User: The site on this tail assembly chaperone poses a mixed chemical problem: its helices set greasy and aromatic side chains among charged ones, and the connecting loop offers backbone groups and a lysine. What should an antibody Fv put against that?

Target: MPDMPYMERVGRQFVSDMNEVLTGIDRINSLRAVAKPANREKADKYLKLYTEQNLPPKTMAEWRVLRDGMIKRLRG

Starting Fv: VH: QVQLVQSGAEVKKPGSSVKVSCKASGYKFDDANIEWVRQAPGQGLEWMGIIYFLHDVIDYNQRFKGRVTITADESTSTAYMELSSLRSEDTAVYYCARKLPGSHLRLFLWGQGTLVTVSS VL: DIVMTQTPLSLSVTPGQPASISCRSSQSLVDMRGNNFLHWYLQKPGQSPQLLIYEASNRFSGVPDRFSGSGSGTDFTLKISRVEAEDVGVYYCMQSLGLPSTFGQGTKLEIK

Here is the predicted structure of the unmutated complex.
Amino acid sequence: MPDMPYMERVGRQFVSDMNEVLTGIDRINSLRAVAKPANREKADKYLKLYTEQNLPPKTMAEWRVLRDGMIKRLRG
Amino acid sequence: QVQLVQSGAEVKKPGSSVKVSCKASGYKFDDANIEWVRQAPGQGLEWMGIIYFLHDVIDYNQRFKGRVTITADESTSTAYMELSSLRSEDTAVYYCARKLPGSHLRLFLWGQGTLVTVSS
Amino acid sequence: DIVMTQTPLSLSVTPGQPASISCRSSQSLVDMRGNNFLHWYLQKPGQSPQLLIYEASNRFSGVPDRFSGSGSGTDFTLKISRVEAEDVGVYYCMQSLGLPSTFGQGTKLEIK
């Protein structure tokens, strides 16, 4: 078993990553509500993949790329 | 059976552009990506960028500094990579690749490669 | 970018003998869930790269069991227990934790 300082660092990083993901989803949902229909449809598919279909990006690096790209699209 | 078939070899002059195609068959695009990797003669592999078809999101290796454009046509299941302002050091085999369907395993299935030769 | 360093850059091996290839990353490739985002590919002469080992130690379907991967974090090893003629080519490690994804320099395996 890893020592307590290691386990504590892992737990904090997990919570931080989870918060970053949830904040991104909330932002996408807010922007989706006023987006053009074609952009809204793509956002809905993305959100379903992450939240309902269990095929989210496996890494935070990929998550950030997808989040930022979708936000840019929804603002256009 | 899933396959990636790339366009044929090209010979280009410095300063011109090349556009390589990558056609996918035997799978649906609904969770697909296409990535591009190149290999100069006798050299290693260099990742160029990725397009996520579902999200229509693209990410590029900054080393190419805006010379690379990746696009896709969902109706033909074809991705494209265009490299502009070609230099002799861009002589390489260009590969497209994709993840295993229904999985997070990236760079699994590779196209046959497209040789691009840049010479005066 | 995450730098991947392979050693050795070439190997000449008598058939039936073992081979070992090392890959080191400039930062840890293990995520908080314990996944190692390190993969091994073989590029046989004149062919596209093909996946051998994913996530440090998992043999992909159809890969002979003489191939094994080990390591975690920053230090990874690919082992071939008994080298065969069909194993010739260039071996690459690749990290998928970061973008851009990056490859080691390659290790050329030859039969002597």

Reply: It has to cover the nonpolar surface without burying polar groups that lack partners. Every structure and binding verdict here comes from computation, and none from experiment. I call the antibody's residues heavy or light, numbered sequentially along each chain.

User: Does light R33N + F37N make this a better binder?

Reply: Yes, it is predicted to. In CDR-L1, light R33 has no steady partner, whereas N33 rests against target P56 and hydrogen-bonds to its backbone. Light F37 lies against target K58 and T59; N37 keeps the K58 contact and adds a hydrogen bond to it. Small amides seem to suit this loop, but neither swap can claim the credit alone. The pose also shifts, and target R73 loses its salt bridge to heavy D56 while gaining a hydrogen bond with the heavy F53 backbone. This mutant becomes the incumbent, the design that further swaps build on and are compared with.

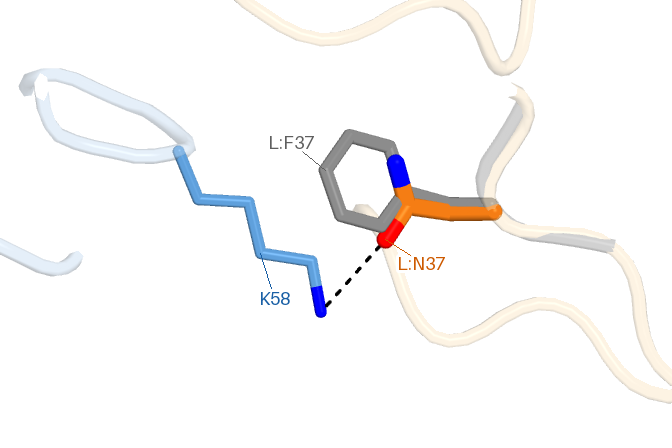
Light F37N beside target K58, with the old binder laid onto the new pose, the old side chain gray, the new one orange and the target blue. Each close-up shows one of several predicted models, with close polar atoms joined by dashes; the text counts only contacts that most of the models share.

User: So if I introduce light S101P, does predicted binding go down?

Reply: Yes, it drops in the model, and the incumbent stays. Light S101, in CDR-L3, has no consistent target contact, and the mutant cannot be placed reliably. Contacts don't explain this, though proline might distort the loop.

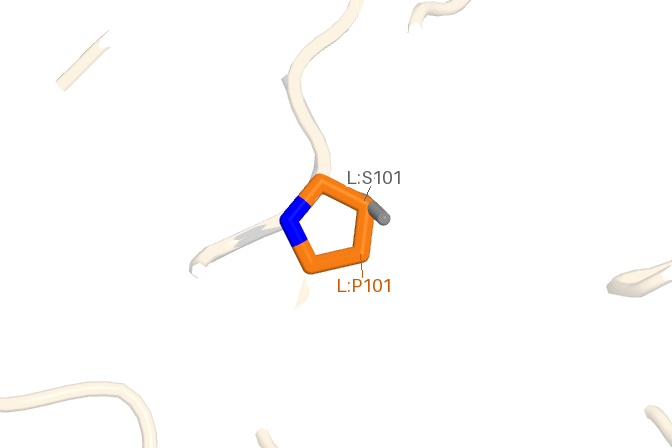
Light S101P laid onto the earlier pose, with no target residue near enough to draw.

User: Is heavy H55T harmful or helpful?

Reply: Harmful, the prediction suggests, so it is dropped. Heavy H55, in CDR-H2, sits against target Y46 and L66 and hydrogen-bonds to Y50. The mutant's pose is uncertain, but threonine is probably too short to span those helix residues.

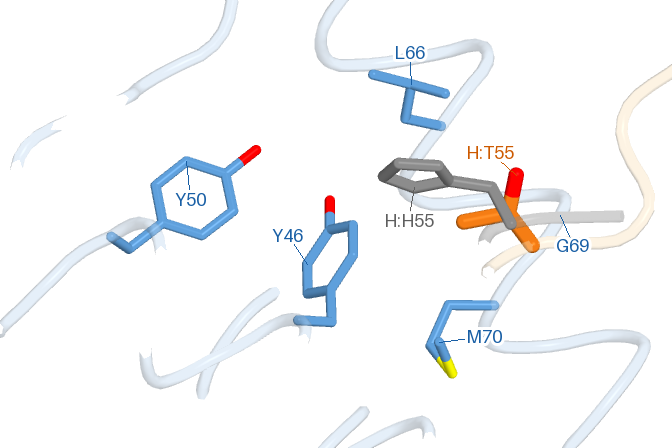
Heavy H55T among target Y46, Y50, L66, G69 and M70.

User: Does heavy H104T make a better binder?

Reply: No, a worse one by prediction. Heavy H104, in CDR-H3, hydrogen-bonds to target N54 and leans on both N54 and K58. Threonine may lack the ring's reach, although no dependable pose confirms that. Histidine stays.

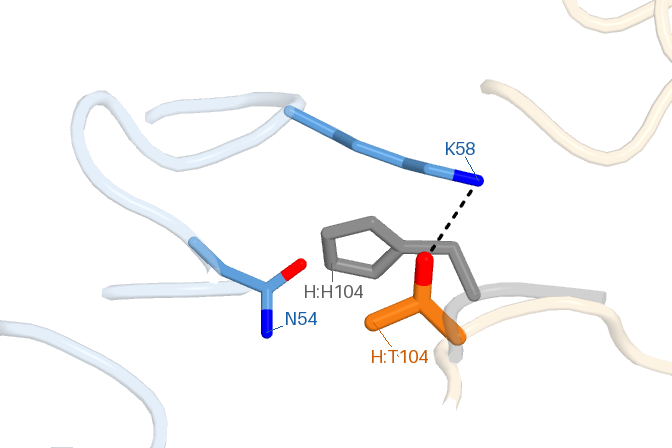
Heavy H104T near target N54 and K58.

User: If I introduce heavy L54I, does modelled binding go down?

Reply: Yes, it is expected to drop. Heavy L54, in CDR-H2, nestles among target K42, K45, Y46 and M70, with its backbone hydrogen-bonded to R73. The mutant has no convincing placement. Isoleucine is similarly greasy but branches nearer the backbone, so shape seems to matter, and leucine is kept.

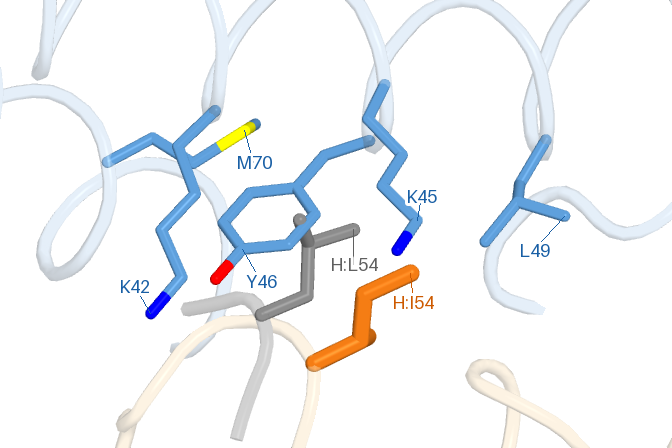
Heavy L54I with target K42, K45, Y46, L49 and M70.

User: Is light M32F harmful or helpful?

Reply: Very harmful, according to the model. Light M32, in CDR-L1, touches target F14 and runs along P56 through M60, sharing a backbone-to-backbone hydrogen bond with K58. A rigid ring presumably cannot follow that surface as flexible methionine does, though the mutant's pose is unresolved. The incumbent stands.

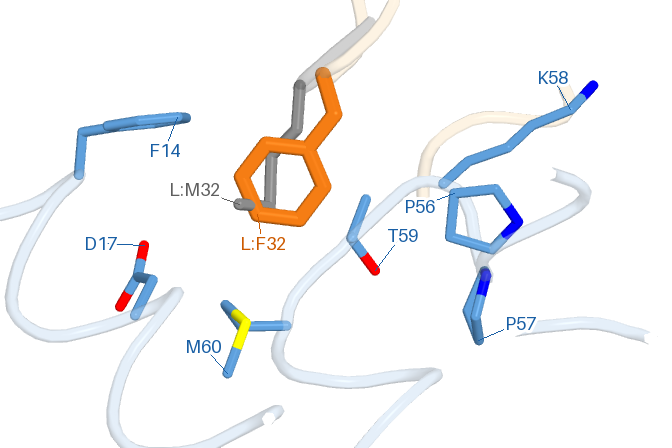
Light M32F beside target F14, D17 and P56 through M60.

User: Does heavy H104T + light M32Q improve the binder?

Reply: No, it is predicted to be worse, and neither swap is kept. The pair alters the histidine bonded to target N54 and the methionine lining the target loop, and leaves no trustworthy pose. Heavy H104T is already unfavorable alone, so glutamine's own effect is unclear.

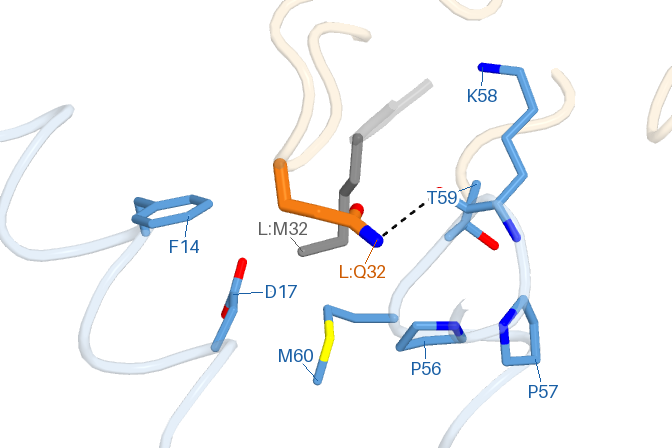
Light M32Q beside target F14, D17 and P56 through M60.

User: So if I introduce heavy F108D, does predicted binding go down?

Reply: No, it goes up in the model, making this mutant the incumbent. Neither residue at this CDR-H3 position steadily touches the target, so the effect looks indirect. Elsewhere, heavy D30 and D31 gain salt bridges to target K42 and K45 respectively, and target M70 passes from heavy L54 to H55. Heavy H55 loses its hydrogen bond to target Y50, and heavy H104 leaves target K58. The new charge pairs may outweigh those losses.

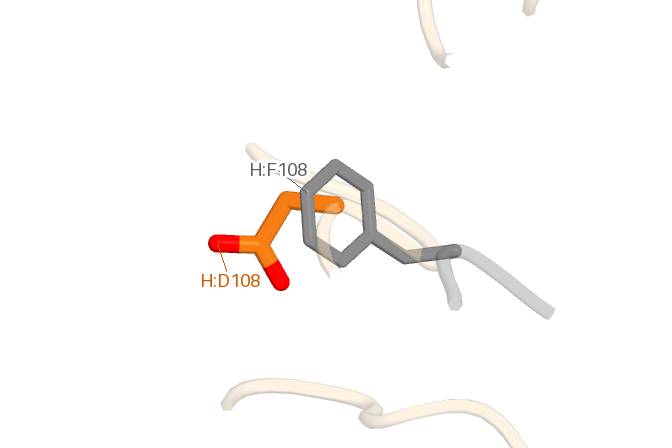
Heavy F108D, with no target residue near enough to draw.

User: Is heavy N33W + light S96K harmful or helpful?

Reply: Strongly harmful, as computed, so both are discarded. Heavy N33, in CDR-H1, only grazes target Y50, and light S96, in CDR-L3, just brushes target K58. Tryptophan could crowd the tyrosine, and lysine could repel lysine, but with paired swaps and no reliable pose these remain guesses.

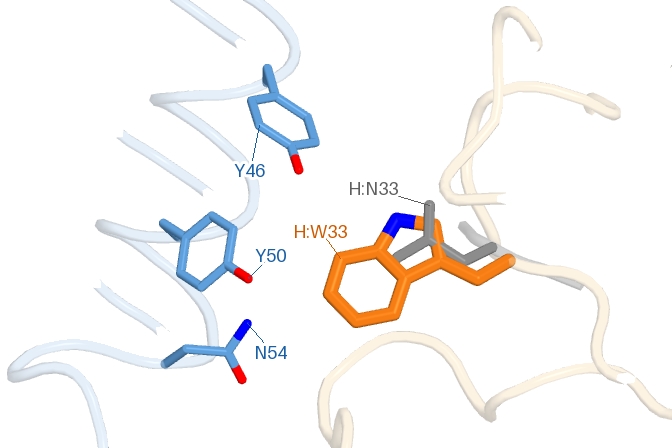
Heavy N33W near target Y46, Y50 and N54.

User: Does heavy Y52M + G102S make a better binder?

Reply: No, a far worse one in the prediction. Heavy Y52, in CDR-H2, hydrogen-bonds to target E62 and covers L66, while heavy G102, in CDR-H3, hardly reaches target N54. Methionine lacks tyrosine's ring and hydroxyl, and serine restricts a flexible backbone position. Either could matter, and the model cannot settle on a pose. The incumbent is unchanged.

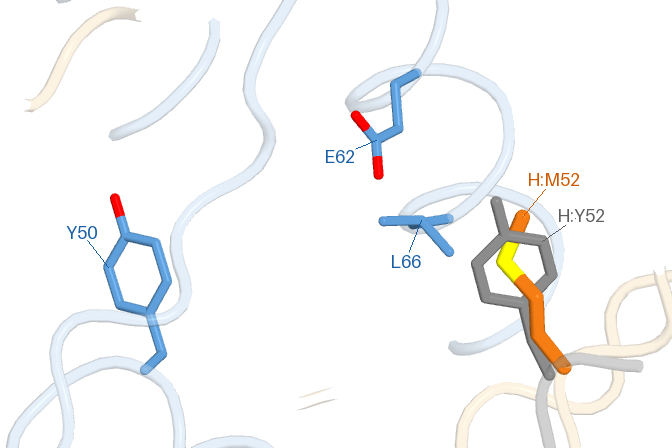
Heavy Y52M with target Y50, E62 and L66.

User: If I introduce heavy L54H, does computed binding go down?

Reply: Yes, computed binding drops sharply, so leucine remains. Heavy L54 now lies against target K42, K45 and Y46, its backbone still bonded to R73. The mutant's placement is doubtful, but a polar ring probably fits the tyrosine and the lysines' hydrocarbon stems poorly. Together with isoleucine, this suggests a preference for leucine's particular nonpolar shape.

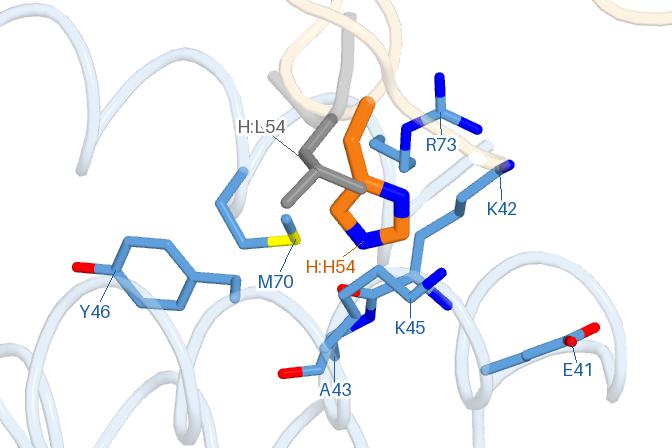
Heavy L54H laid onto the earlier pose, near target K42, K45, Y46, M70 and R73.

User: Is light D31L harmful or helpful?

Reply: Harmful, going by the prediction, and it is set aside. Aspartate and leucine both touch target K58 from CDR-L1. With leucine, though, neighboring light M32 loses target P57 and its backbone bond to K58, and heavy K99 comes close to that like-charged lysine. Heavy H55 regains its bond to target Y50, evidently not enough to compensate. The aspartate may hold CDR-L1 in shape and temper the local positive charge.

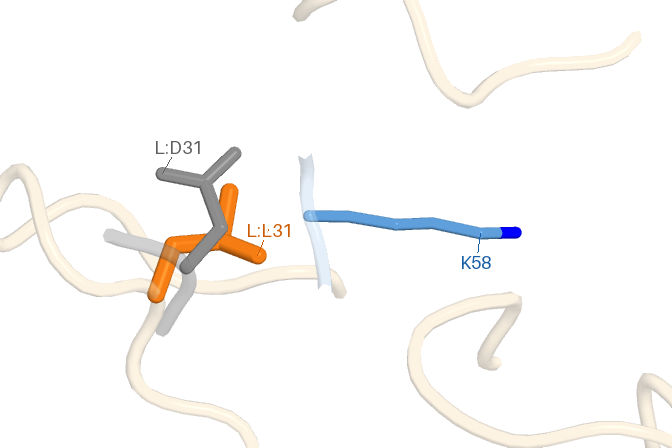
Light D31L beside target K58.

User: Does heavy H55L make this a better binder?

Reply: No, the model expects a worse one. Heavy H55 now contacts target Y46, Y50, L66, G69 and M70, and leucine gives up Y50 and L66. Heavy Y52 also trades target E62 and L66 for V65, and heavy D30 loses its salt bridge to target K42, although heavy N33 gains a hydrogen bond to target Y46. Histidine's flat, polar ring seems to seat CDR-H2 better, and it is retained.

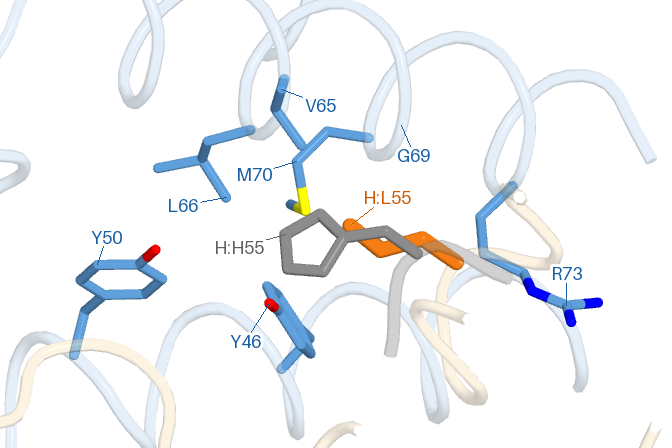
Heavy H55L among target Y46, Y50, L66, G69 and M70.

User: So if I introduce heavy D30Q + Y52N, does predicted binding go down?

Reply: Yes, it is predicted to fall steeply. Heavy D30, in CDR-H1, forms salt bridges with target K42 and K45, which neutral glutamine cannot do. Asparagine is probably too short to replace heavy Y52 against target E62 and L66. No credible pose emerges, and the blame cannot be divided. Neither swap carries forward.

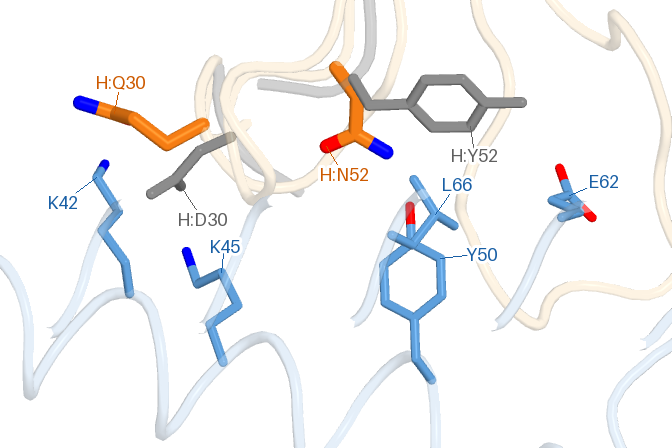
Heavy D30Q + Y52N laid onto the earlier pose, with target K42, K45, Y50, E62 and L66.

User: Is heavy P101L harmful or helpful?

Reply: Helpful, the prediction suggests, and this mutant takes over as incumbent. Heavy P101, in CDR-H3, touches target L49 and Y50, while leucine touches only L49. Light M32 also loses target F14, P56 and P57, so the contacts don't account for the gain. Leucine may fit target L49 more snugly or free the loop's backbone, but that is conjecture.

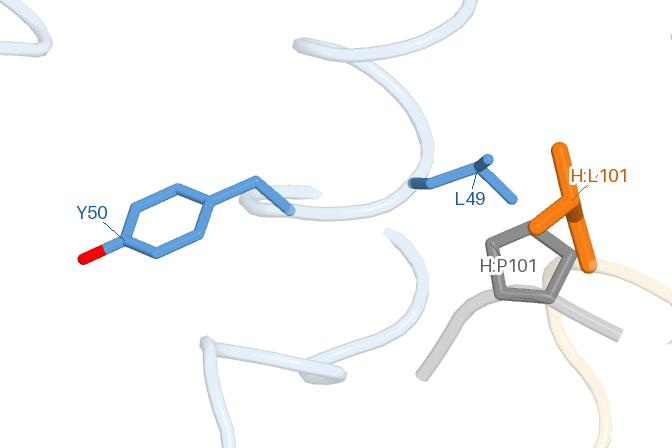
Heavy P101L beside target L49 and Y50.

User: Does heavy H55L + light N37Q make a better binder?

Reply: No, a much worse one as modelled, so the incumbent holds. Heavy L55 keeps histidine's contacts with target Y46, L66 and M70 and adds G69. Light Q37 still touches target K58 but loses asparagine's hydrogen bond, perhaps because it is too long. The heavy D30 salt bridge to target K42 and the heavy F53 backbone bond to target R73 also disappear. Heavy H55L is unfavorable alone in the previous incumbent, so glutamine cannot be singled out.

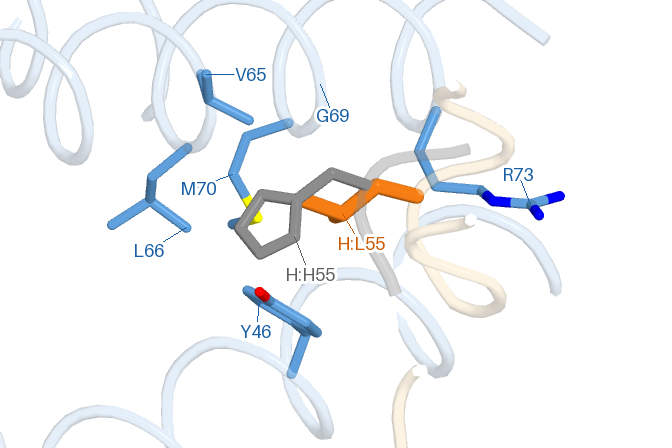
Heavy H55L among target Y46, V65, L66, G69, M70 and R73.

User: If I introduce heavy D31N + D56I, does modelled binding go down?

Reply: Yes, modelled binding drops a long way. Heavy D31, in CDR-H1, forms a salt bridge with target K45, and heavy D56, in CDR-H2, skims target R73. Removing acids near this basic surface plausibly costs attraction, but the pose is undetermined and neither swap is isolated. Both aspartates stay.

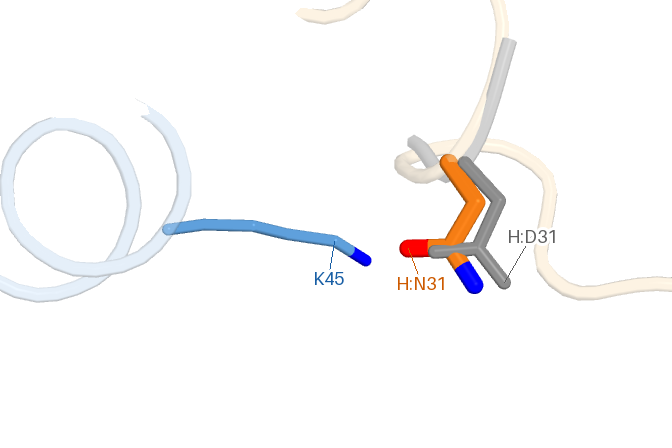
Heavy D31N laid onto the earlier pose, beside target K45.

User: Is heavy S103M + light D31I harmful or helpful?

Reply: Very harmful, by prediction, and the pair is not kept. Neither serine nor methionine at heavy 103, in CDR-H3, keeps a target contact. Light I31 touches target K58 as aspartate does, but light N37 loses its hydrogen bond there, and heavy K99 replaces heavy R106 as the nearby like charge. The echo of light D31L suggests that the acid helps organize this spot, though the methionine may contribute too.

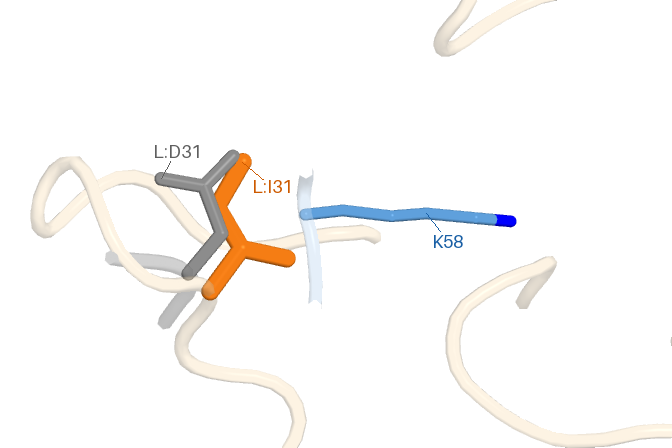
Light D31I beside target K58.

User: Which design comes out best overall?

Reply: The incumbent carrying light R33N + F37N and heavy P101L + F108D. It is predicted to bind far better than the start, with moderate confidence in its modelled interface.

Final Fv: VH: QVQLVQSGAEVKKPGSSVKVSCKASGYKFDDANIEWVRQAPGQGLEWMGIIYFLHDVIDYNQRFKGRVTITADESTSTAYMELSSLRSEDTAVYYCARKLLGSHLRLDLWGQGTLVTVSS VL: DIVMTQTPLSLSVTPGQPASISCRSSQSLVDMNGNNNLHWYLQKPGQSPQLLIYEASNRFSGVPDRFSGSGSGTDFTLKISRVEAEDVGVYYCMQSLGLPSTFGQGTKLEIK

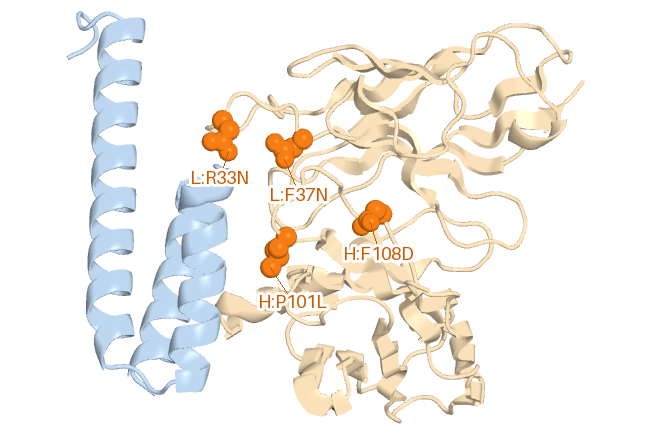
The whole final complex, with the target pale blue, the binder pale orange and the side chains that differ from the start as orange spheres.

User: What does this target want from a binder?

Reply: On the helices, the predictions favor acids at heavy 30 and 31 facing target K42 and K45, with framework heavy E74 also pairing with K42. Beside them they favor a closely fitted CDR-H2: tyrosine at heavy 52 on target L66, leucine at heavy 54 against target Y46 and the lysines, and histidine at heavy 55 among target Y46, L66 and M70. That loop's backbone hydrogen-bonds to target R73. In CDR-H3 they prefer leucine at heavy 101, histidine at 104 and aspartate at 108, though the last apparently acts indirectly.

At the target loop, they favor flexible methionine at light 32 and short polar side chains around it: aspartate at light 31, and asparagines at light 33 and 37, judged as a pair, bonding to the target P56 backbone and to K58.

They disfavor a ring at light 32, a greasy residue at light 31, proline at light 101, isoleucine or histidine at heavy 54, and threonine or leucine at heavy 55. Less directly, the paired swaps argue against removing acids that face the target's lysines or adding positive charge near target K58.